# Editing a Nanobody Against a Halobacterial PilT Domain Protein

The target was a PilT protein domain protein from Halobacteria.

Target sequence: MTGSPDRPTVLDTSVLSNFAHVDRIELLDDLPRLATVEAVRTELDAGIETHSYLERAVVALDDDIPVISPSPAAQEVEQHLLKRLDPGEAQALAVADVRNGTIVTDDGDARSIARNRDVPLTGSIGVLVRFVEDDVMSVEDADRYLKRWIDEAGFRSPARDIETFLDE

Starting nanobody sequence: EVQLVESGGGLVQTGGSLRLSCTASGSISEFYGMGWYRQVPGTQYELVAGIFDGLGPAYEDSVKGRFTISRDNAKNTLYLQMNSLKPEDTGMYYCAGGSDDVSPDSWGQGTQVTVSS

A model of the two together, with the target as the first chain:
């Protein structure tokens, strides 16, 4: 029995927060080799007092979403990344890098570092697009969630309509 | 500060084609989101086409199938191939990019595209 997926899709805090905000954490189970990291769990726990909806994300980490403990190799990468990134981002990216996985983050610095290290990446919009293309989510729902993120959670997007990002 | 310079605009008849180019003073591989924006009279900028890390090319609905965005990191250039142009495509086109793919912080001065009937 393997405890953690090979080539994981590693979620950071912002992505989990966004899906908790719209109460659709359960959809993340459709991502291949889904995982997160211990530092992200710590950040979510810390945020519950301010944003009670994050409790659903923490419950999902207890029940459904694997939480990876970084290997010594990942810890070495993580320590270097902590110079520029928040703890959750640094650990998530380090694990994705060492395990040849994908980082899912909306943070500009994390994305920049992932690109420079040839770590595949996507973000919250990319997840919505994938779910629409895989018939997991309707275009109407994806559009509504993007607008809620922009209007209610301060999410910044280059376009307000999800259809801008869809290949039709 | 990276400077962006657009070129390739002009006057063209309906059905014609133009290719816009945006050349950067620095490496565009440091930009994680770049795009072409259009300013309509009296309004905000609208994204026409963009390349963003982790996503395929993004296009405004009105230009899908007619416009193609591409990026050449070796030449530090972003391109917009505009085919089957319509009078509605007329406008000032701006190249923009930034370190955050959701909010450009570097803008060109714009290039005018005018499509005559």
């Amino acid at each position: 029995m393997t405890g953690s997926p090979d080539r994981p899709t590693v979620l950071d805090t912002s992505v989990l927060s966004n899906f908790a905000h719209v109460d659709r954490i359960e959809l993340l189970d459709d991502l291949p080799r889904l995982a997160t990291v211990e530092a992200v769990r710590t950040e979510l726990d810390a945020g519950i007092e301010t944003h009670s909806y994050l409790e659903r994300a923490v419950v999902a980490l207890d029940d459904d979403i694997p939480v990876i403990s970084p290997s010594p190799a990942a810890q070495e990468v993580e320590q270097h990344l902590l110079k520029r990134l928040d703890p959750g981002e640094a650990q998530a990216l380090a694990v994705a890098d060492v395990r040849n996985g994908t980082i899912v983050t909306d943070d500009g610095d994390a994305r920049s570092i992932a690109r420079n290290r040839d770590v595949p990446l996507t973000g919250s919009i990319g997840v919505l697009v994938r779910f629409v293309e895989d018939d997991v989510m309707s275009v109407e729902d994806a559009d509504r969630y993007l607008k809620r993120w922009i209007d209610e959670a301060g999410f910044r997007s280059p376009a307000r309509d999800i259809e801008t990002f869809l290949d039709e | 500060e990276v400077q962006l310079v657009e070129s390739g605009g002009g006057l063209v008849q309906t059905g014609g084609s133009l290719r816009l180019s945006c050349t950067a003073s620095g490496s565009i591989s440091e930009f994680y989101g770049m795009g072409w924006y259009r300013q309509v009279p009296g309004t905000q900028y609208e994204l026409v086409a963009g390349i963003f890390d982790g996503l395929g090319p993004a296009y405004e609905d009105s230009v899908k199938g007619r416009f193609t965005i591409s990026r050449d990191n070796a030449k530090n250039t972003l391109y917009l191939q505009m085919n089957s142009l319509k009078p509605e495509d007329t406008g000032m086109y701006y190249c923009a990019g930034g370190s955050d793919d959701v909010s450009p912080d570097s803008w060109g001065q714009g290039t005018q595209v005018t499509v005559s009937s």

Residues are numbered sequentially along each chain, without an antibody numbering scheme. The site on the target included a helical stretch bearing G108, R111, S112 and R115, a segment from L121 to G126, and a region of loop and helix from R156 to E168. It offered both positively charged arginines and the nonpolar side chains of I125, P158 and F165.

The starting nanobody met this site with all three complementarity-determining regions (CDRs) and several framework residues. Each round applied one or more edits to the working design, the best design up to that point. All structures and binding changes came from computational prediction, and none was measured.

## 1. Y32R and Y59W

The predicted affinity of the Y32R and Y59W variant, set against the starting design, came out far behind. In CDR1, Y32 had hydrogen-bonded to target S112 and rested against S112 and R115, while Y59 in CDR2 had paired its backbone with that of target T164. The variant could not be placed reliably. An arginine near target R115 may have been repelled, but the effects of the edits could not be separated, and both were discarded.

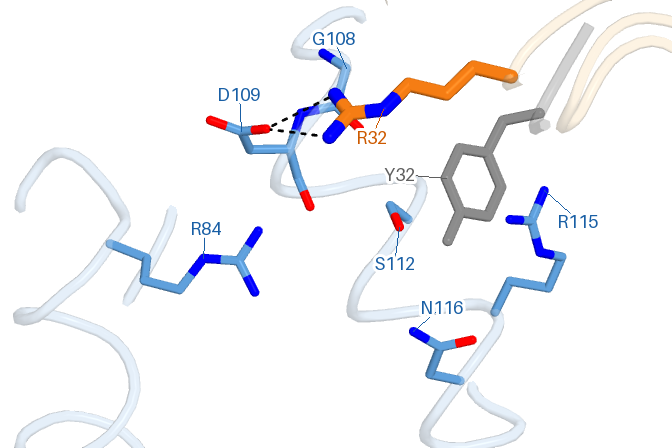
Y32R near target S112 and R115, with the old side chain in gray, the new one in orange and target residues in blue. Dashes in these pictures mark polar contacts in a single prediction; a bond that most other predictions lack is treated as absent in the text.

## 2. F31L and Y59W

With F31L and Y59W in place, predicted binding fell. Binder F31, in CDR1, and Y59 had both used their backbones to hydrogen-bond to the target, at R115 and T164 respectively. Such bonds can in principle survive a change of side chain, so the old contacts did not explain the loss, and the new arrangement was uncertain. Neither edit was kept.

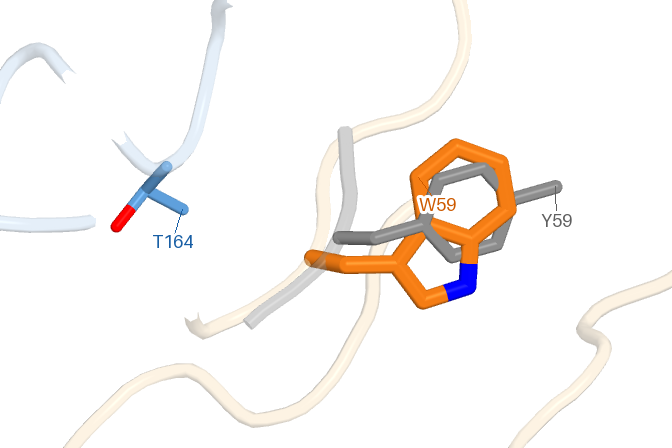
Y59W beside target T164.

## 3. D53P

The computed outcome of D53P was a large loss of binding. In CDR2, D53 had formed a salt bridge with target R115, lain against R115 and L121, and made a backbone hydrogen bond to R111. No dependable complex emerged for the variant, which was set aside. Proline removes the negative charge and constrains the backbone, and either change could have unsettled this loop.

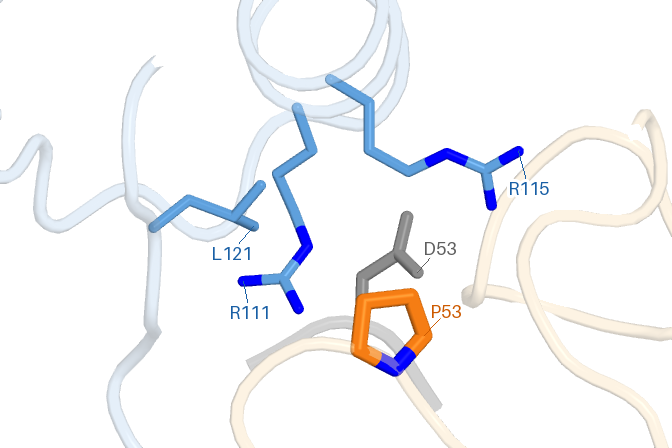
D53P among target R111, R115 and L121.

## 4. A58S

In modelled affinity, the A58S variant finished far behind the working design. The methyl group of A58, in CDR2, had nestled against target T164 and F165. Serine adds a hydroxyl that is costly to bury without a partner, which may have suited this close contact poorly, although the variant's placement was too uncertain to confirm it. Alanine stayed.

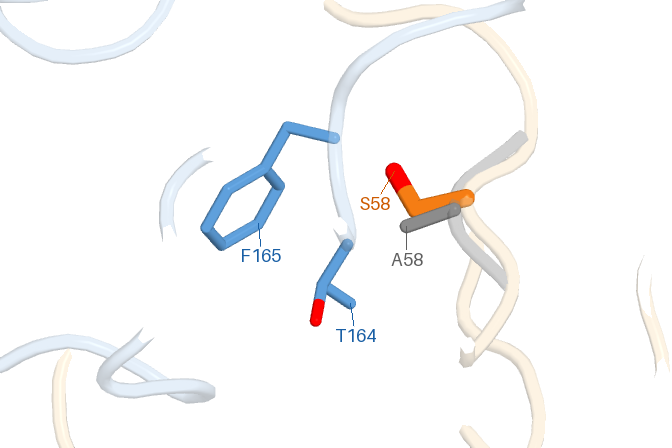
A58S beside target T164 and F165, with the variant laid onto the earlier design's pose.

## 5. D53G

With D53G in place, predicted binding fell steeply. The variant had no well-defined position on the target, and the edit was dropped. Glycine loosens a backbone whereas proline stiffens it, yet both fared badly here. The likeliest common cause was loss of the aspartate side chain and its salt bridge to target R115.

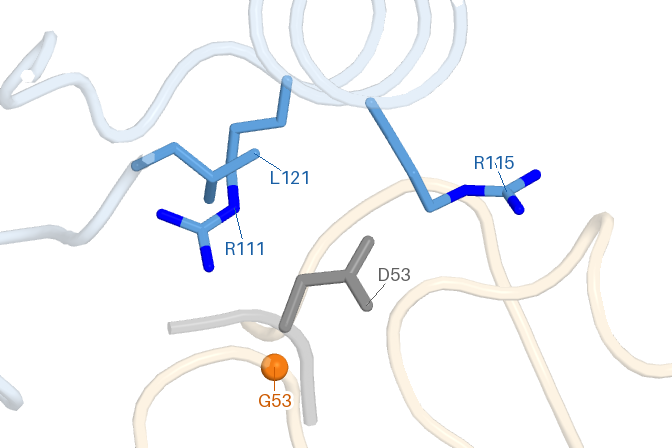
D53G with target R111, R115 and L121.

## 6. S99T

The outcome of S99T was no real change in predicted binding. In CDR3, S99 had only grazed target G108, and threonine did the same. An extra methyl group at the edge of the interface apparently found nothing useful to touch, so the starting sequence remained the working design.

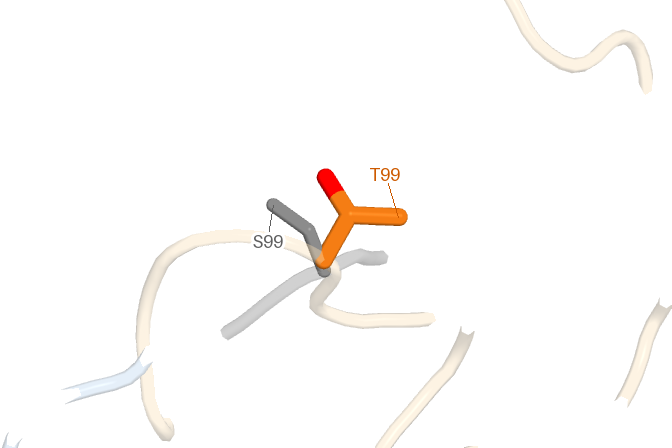
S99T, with no target residue close enough to be drawn.

## 7. Y32N

The predicted affinity of the Y32N variant came out ahead of the working design. The tyrosine had hydrogen-bonded to target S112 and leaned on S112 and R115. Asparagine stayed against S112 but directed its hydrogen bonds to R115 and the backbone of G108. A compact amide, able to donate and accept such bonds, seemed a better match for this polar helix. Y32N was carried forward.

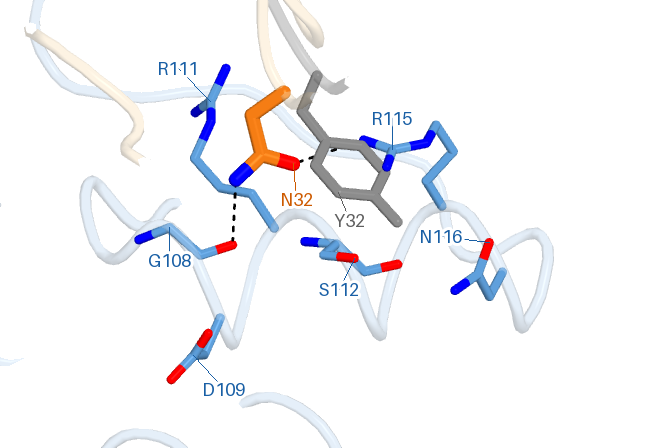
Y32N near target G108, S112 and R115.

## 8. F31L, D101E and S103E

With F31L, D101E and S103E in place, modelled binding stayed level. Binder position 31 merely brushed target R115 before and after. In CDR3, E103 replaced a hydrogen bond to target R156 with a salt bridge, and D100 gained contact with target G108.

Binder D101 had scarcely reached the target, whereas the longer E101 formed a salt bridge with R111 but also pressed against the target's acidic D106. That repulsion may have offset the new attractions. None of the edits was retained.

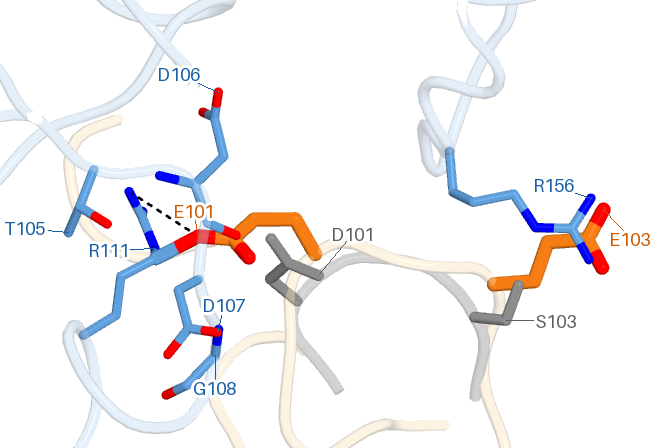
D101E and S103E near target D106, R111 and R156.

## 9. A58V and S103Q

The predicted outcome of A58V with S103Q was a large loss of binding. Binder A58 had fitted against target T164 and F165, and S103 had hydrogen-bonded to target R156. The variant gave no trustworthy arrangement and was discarded. Together with A58S, the result suggested little room for anything larger than alanine at position 58, though S103Q may also have contributed.

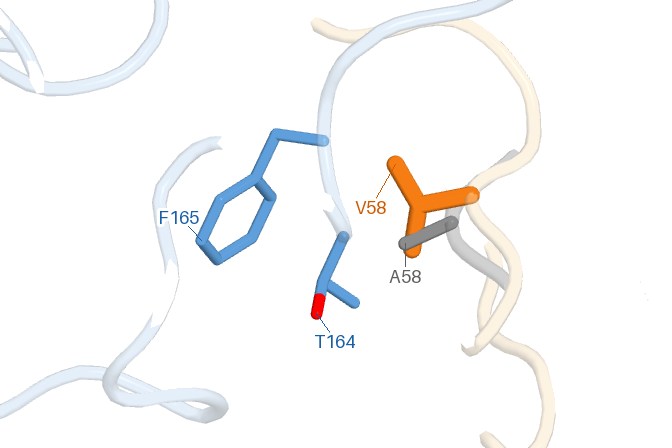
A58V beside target T164 and F165.

## 10. G54R and Y59A

The computed affinity of the G54R and Y59A variant came out far behind. These CDR2 positions had made backbone hydrogen bonds to target T122 and T164 respectively, and their new contacts could not be established. Arginine may have been repelled by target R111, or removal of the aromatic ring may have deprived the binder of local support. Both edits were dropped.

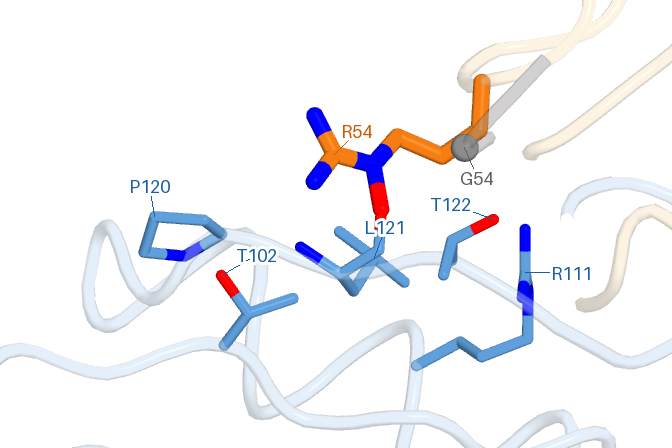
G54R near target R111, L121 and T122.

## 11. G54E and V102F

With G54E and V102F in place, predicted binding rose. Where glycine had offered a backbone hydrogen bond to target T122, E54 lay against that residue, hydrogen-bonded to it and formed a salt bridge with target R111. In CDR3, V102 had touched target R156 and S157, whereas F102 settled against the nonpolar I125 and P158. Binder D101 also gained close contact with R111, while D53 lost its backbone bond to that arginine.

Charge pairing and hydrophobic burial were both plausible sources of the gain, and the edits entered the working design together.

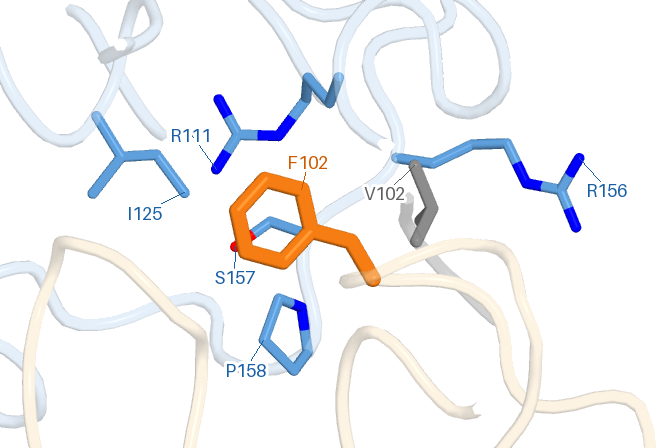
V102F among target I125, R156, S157 and P158.

## 12. D101E

D101E alone produced no real change in expected binding. Glutamate preserved the salt bridge to target R111 but lost the aspartate's snug contact with it, and binder F102 no longer rested on target I125. Either acid appeared able to supply the charge, and the edit was not kept.

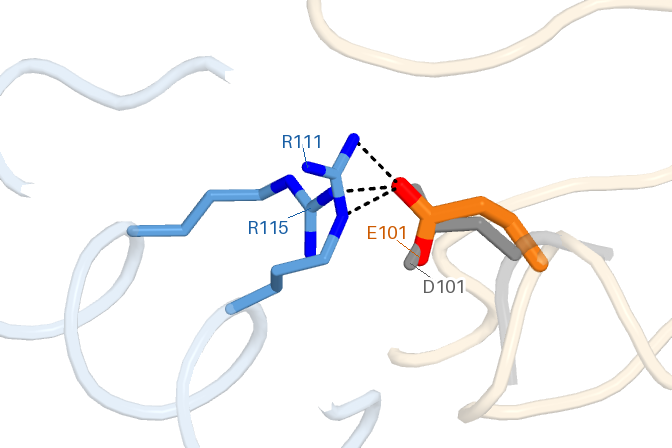
D101E beside target R111 and R115.

## 13. Y59F, D101E and S103E

The modelled affinity of the Y59F, D101E and S103E variant came out ahead of the working design. Binder F59 maintained the backbone pairing with target T164, which did not need the tyrosine hydroxyl. E101 now formed salt bridges with both target R111 and R115, and E103 lay along target R156 in a salt bridge where serine had made a hydrogen bond. Binder F102 also gained contact with R111.

The same glutamates had been part of a level result in round 8, but here E101 was not seen crowding target D106. That difference may have mattered, although the background and accompanying edit also differed. All three edits were carried forward.

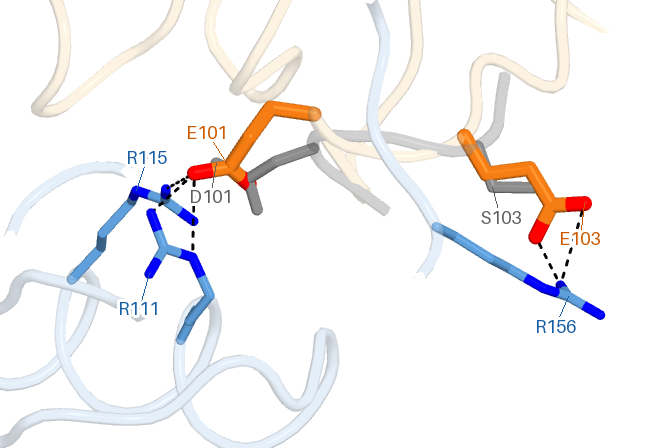
D101E and S103E with target R111, R115 and R156.

## 14. N32Q, L55E and F102Y

With N32Q, L55E and F102Y in place, predicted binding fell sharply. Binder N32 had rested against target R115, L55 in CDR2 against I125 and F165, and F102 against R111, I125 and P158. Bringing a carboxylate and a hydroxyl to largely nonpolar surfaces may have been costly, as may lengthening the amide. With no reliable structure, the cause remained open, and the working design was unchanged.

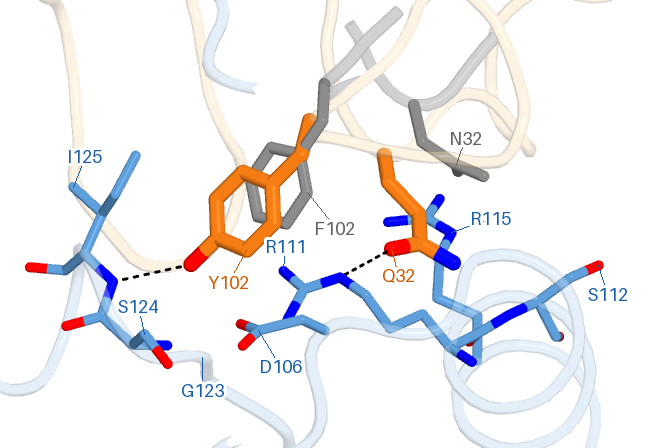
F102Y and N32Q near target R111, S112, R115 and I125.

## 15. S99E

The outcome of S99E was a predicted gain in binding. Serine had made no consistent contact, whereas glutamate reached target S112, lying against it and forming a hydrogen bond. Elsewhere, binder E54 gained a hydrogen bond to the backbone of target G123, while F52 and F102 lost contact with target F165 and R111 respectively. Since threonine had made no difference earlier, greater reach, perhaps aided by negative charge near the basic helix, was a plausible explanation. S99E was retained.

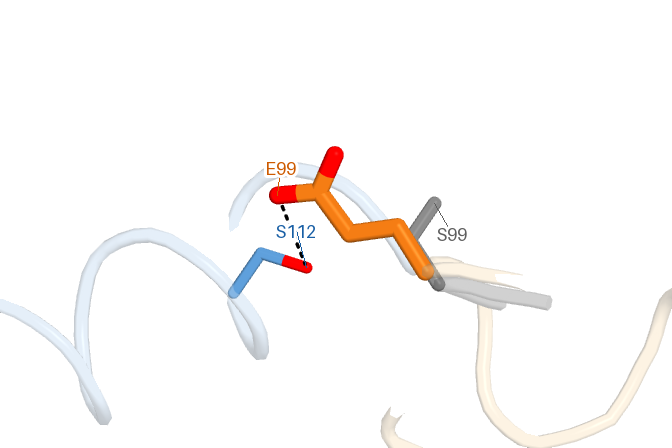
S99E beside target S112.

## 16. L55W and E103D

The predicted affinity of the L55W and E103D variant came out behind. Binder W55 still touched target I125 and F165, and D103 kept the salt bridge to target R156. Binder F102 gained contact with target D106 and R111, but E54 lost its bond to target G123. The bulkier ring or the shorter acid may have shifted the fit, though the contacts gave no clear explanation. Neither edit was kept.

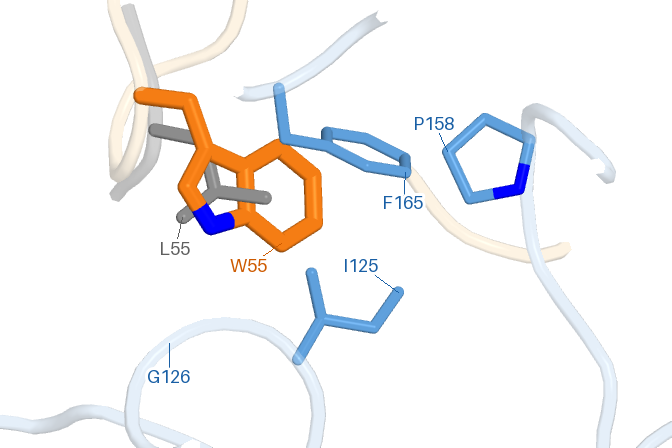
L55W among target I125, G126, P158 and F165.

## 17. F102E

With F102E in place, computed binding fell steeply. Phenylalanine had rested on target P158, whereas glutamate lay against R156 and S157 without forming a salt bridge. Binder E30 and N32 gained hydrogen bonds, but N32 and D53 lost packing against target R115, as did framework K64 against target E168. Position 102 seemed to need a nonpolar side chain despite the nearby arginines, so phenylalanine stayed.

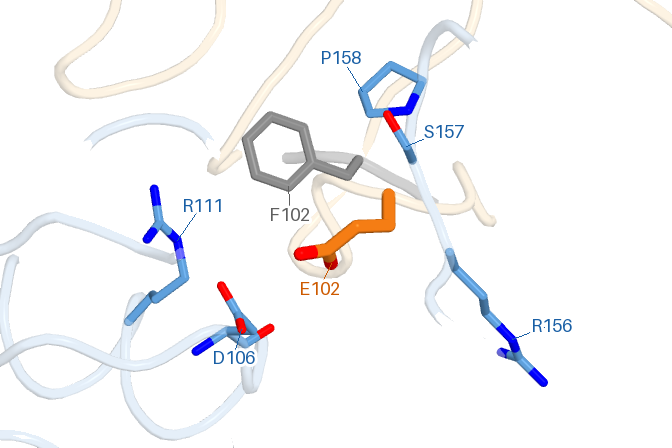
F102E near target R156, S157 and P158.

## The final design and the target's preferences

The best design was the one from round 15, carrying Y32N, G54E, Y59F, S99E, D101E, V102F and S103E. It was predicted to bind far better than the starting nanobody, and its interface was modelled with confidence.

Final nanobody sequence: EVQLVESGGGLVQTGGSLRLSCTASGSISEFNGMGWYRQVPGTQYELVAGIFDELGPAFEDSVKGRFTISRDNAKNTLYLQMNSLKPEDTGMYYCAGGEDEFEPDSWGQGTQVTVSS

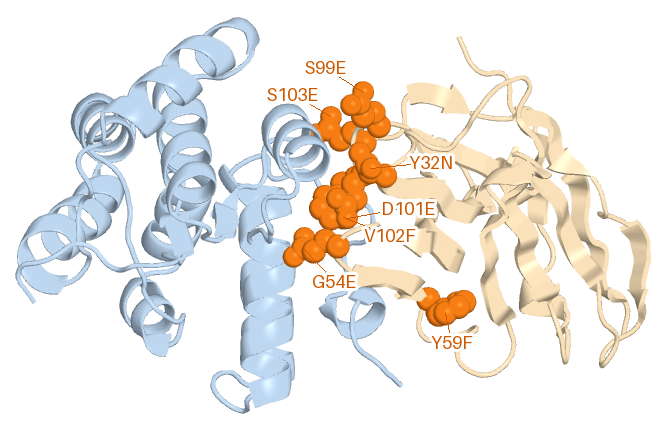
The whole final complex, with the target in pale blue, the binder in pale orange and side chains that differ from the start as orange spheres.

The predictions favored acidic side chains facing the target's arginines: binder D53 with R115, E54 with R111, E101 with both, and E103 with R156. The glutamates at those positions were adopted in combined edits, so their individual contributions remained uncertain. Single edits supported keeping D53 and placing a small amide at 32 and a glutamate at 99 along the polar helix.

They also favored nonpolar side chains on the rest of the site: binder L55 against target I125 and F165, a small A58 against T164 and F165, and L47, F52 and F102 around P158. Binder F59 and K64 secured the target's backbone near its C-terminus.

The changes to avoid, on these predictions, were replacing D53 with glycine or proline, enlarging A58 and putting an acid at 102. Arginine at 32 or 54, tryptophan or alanine at 59, and glutamate or tryptophan at 55 were also suspect, though tested only in combination. Overall, the predictions favored negative charge where it could reach an arginine or a hydrogen-bond partner, and closely fitting hydrophobic side chains where the target was nonpolar.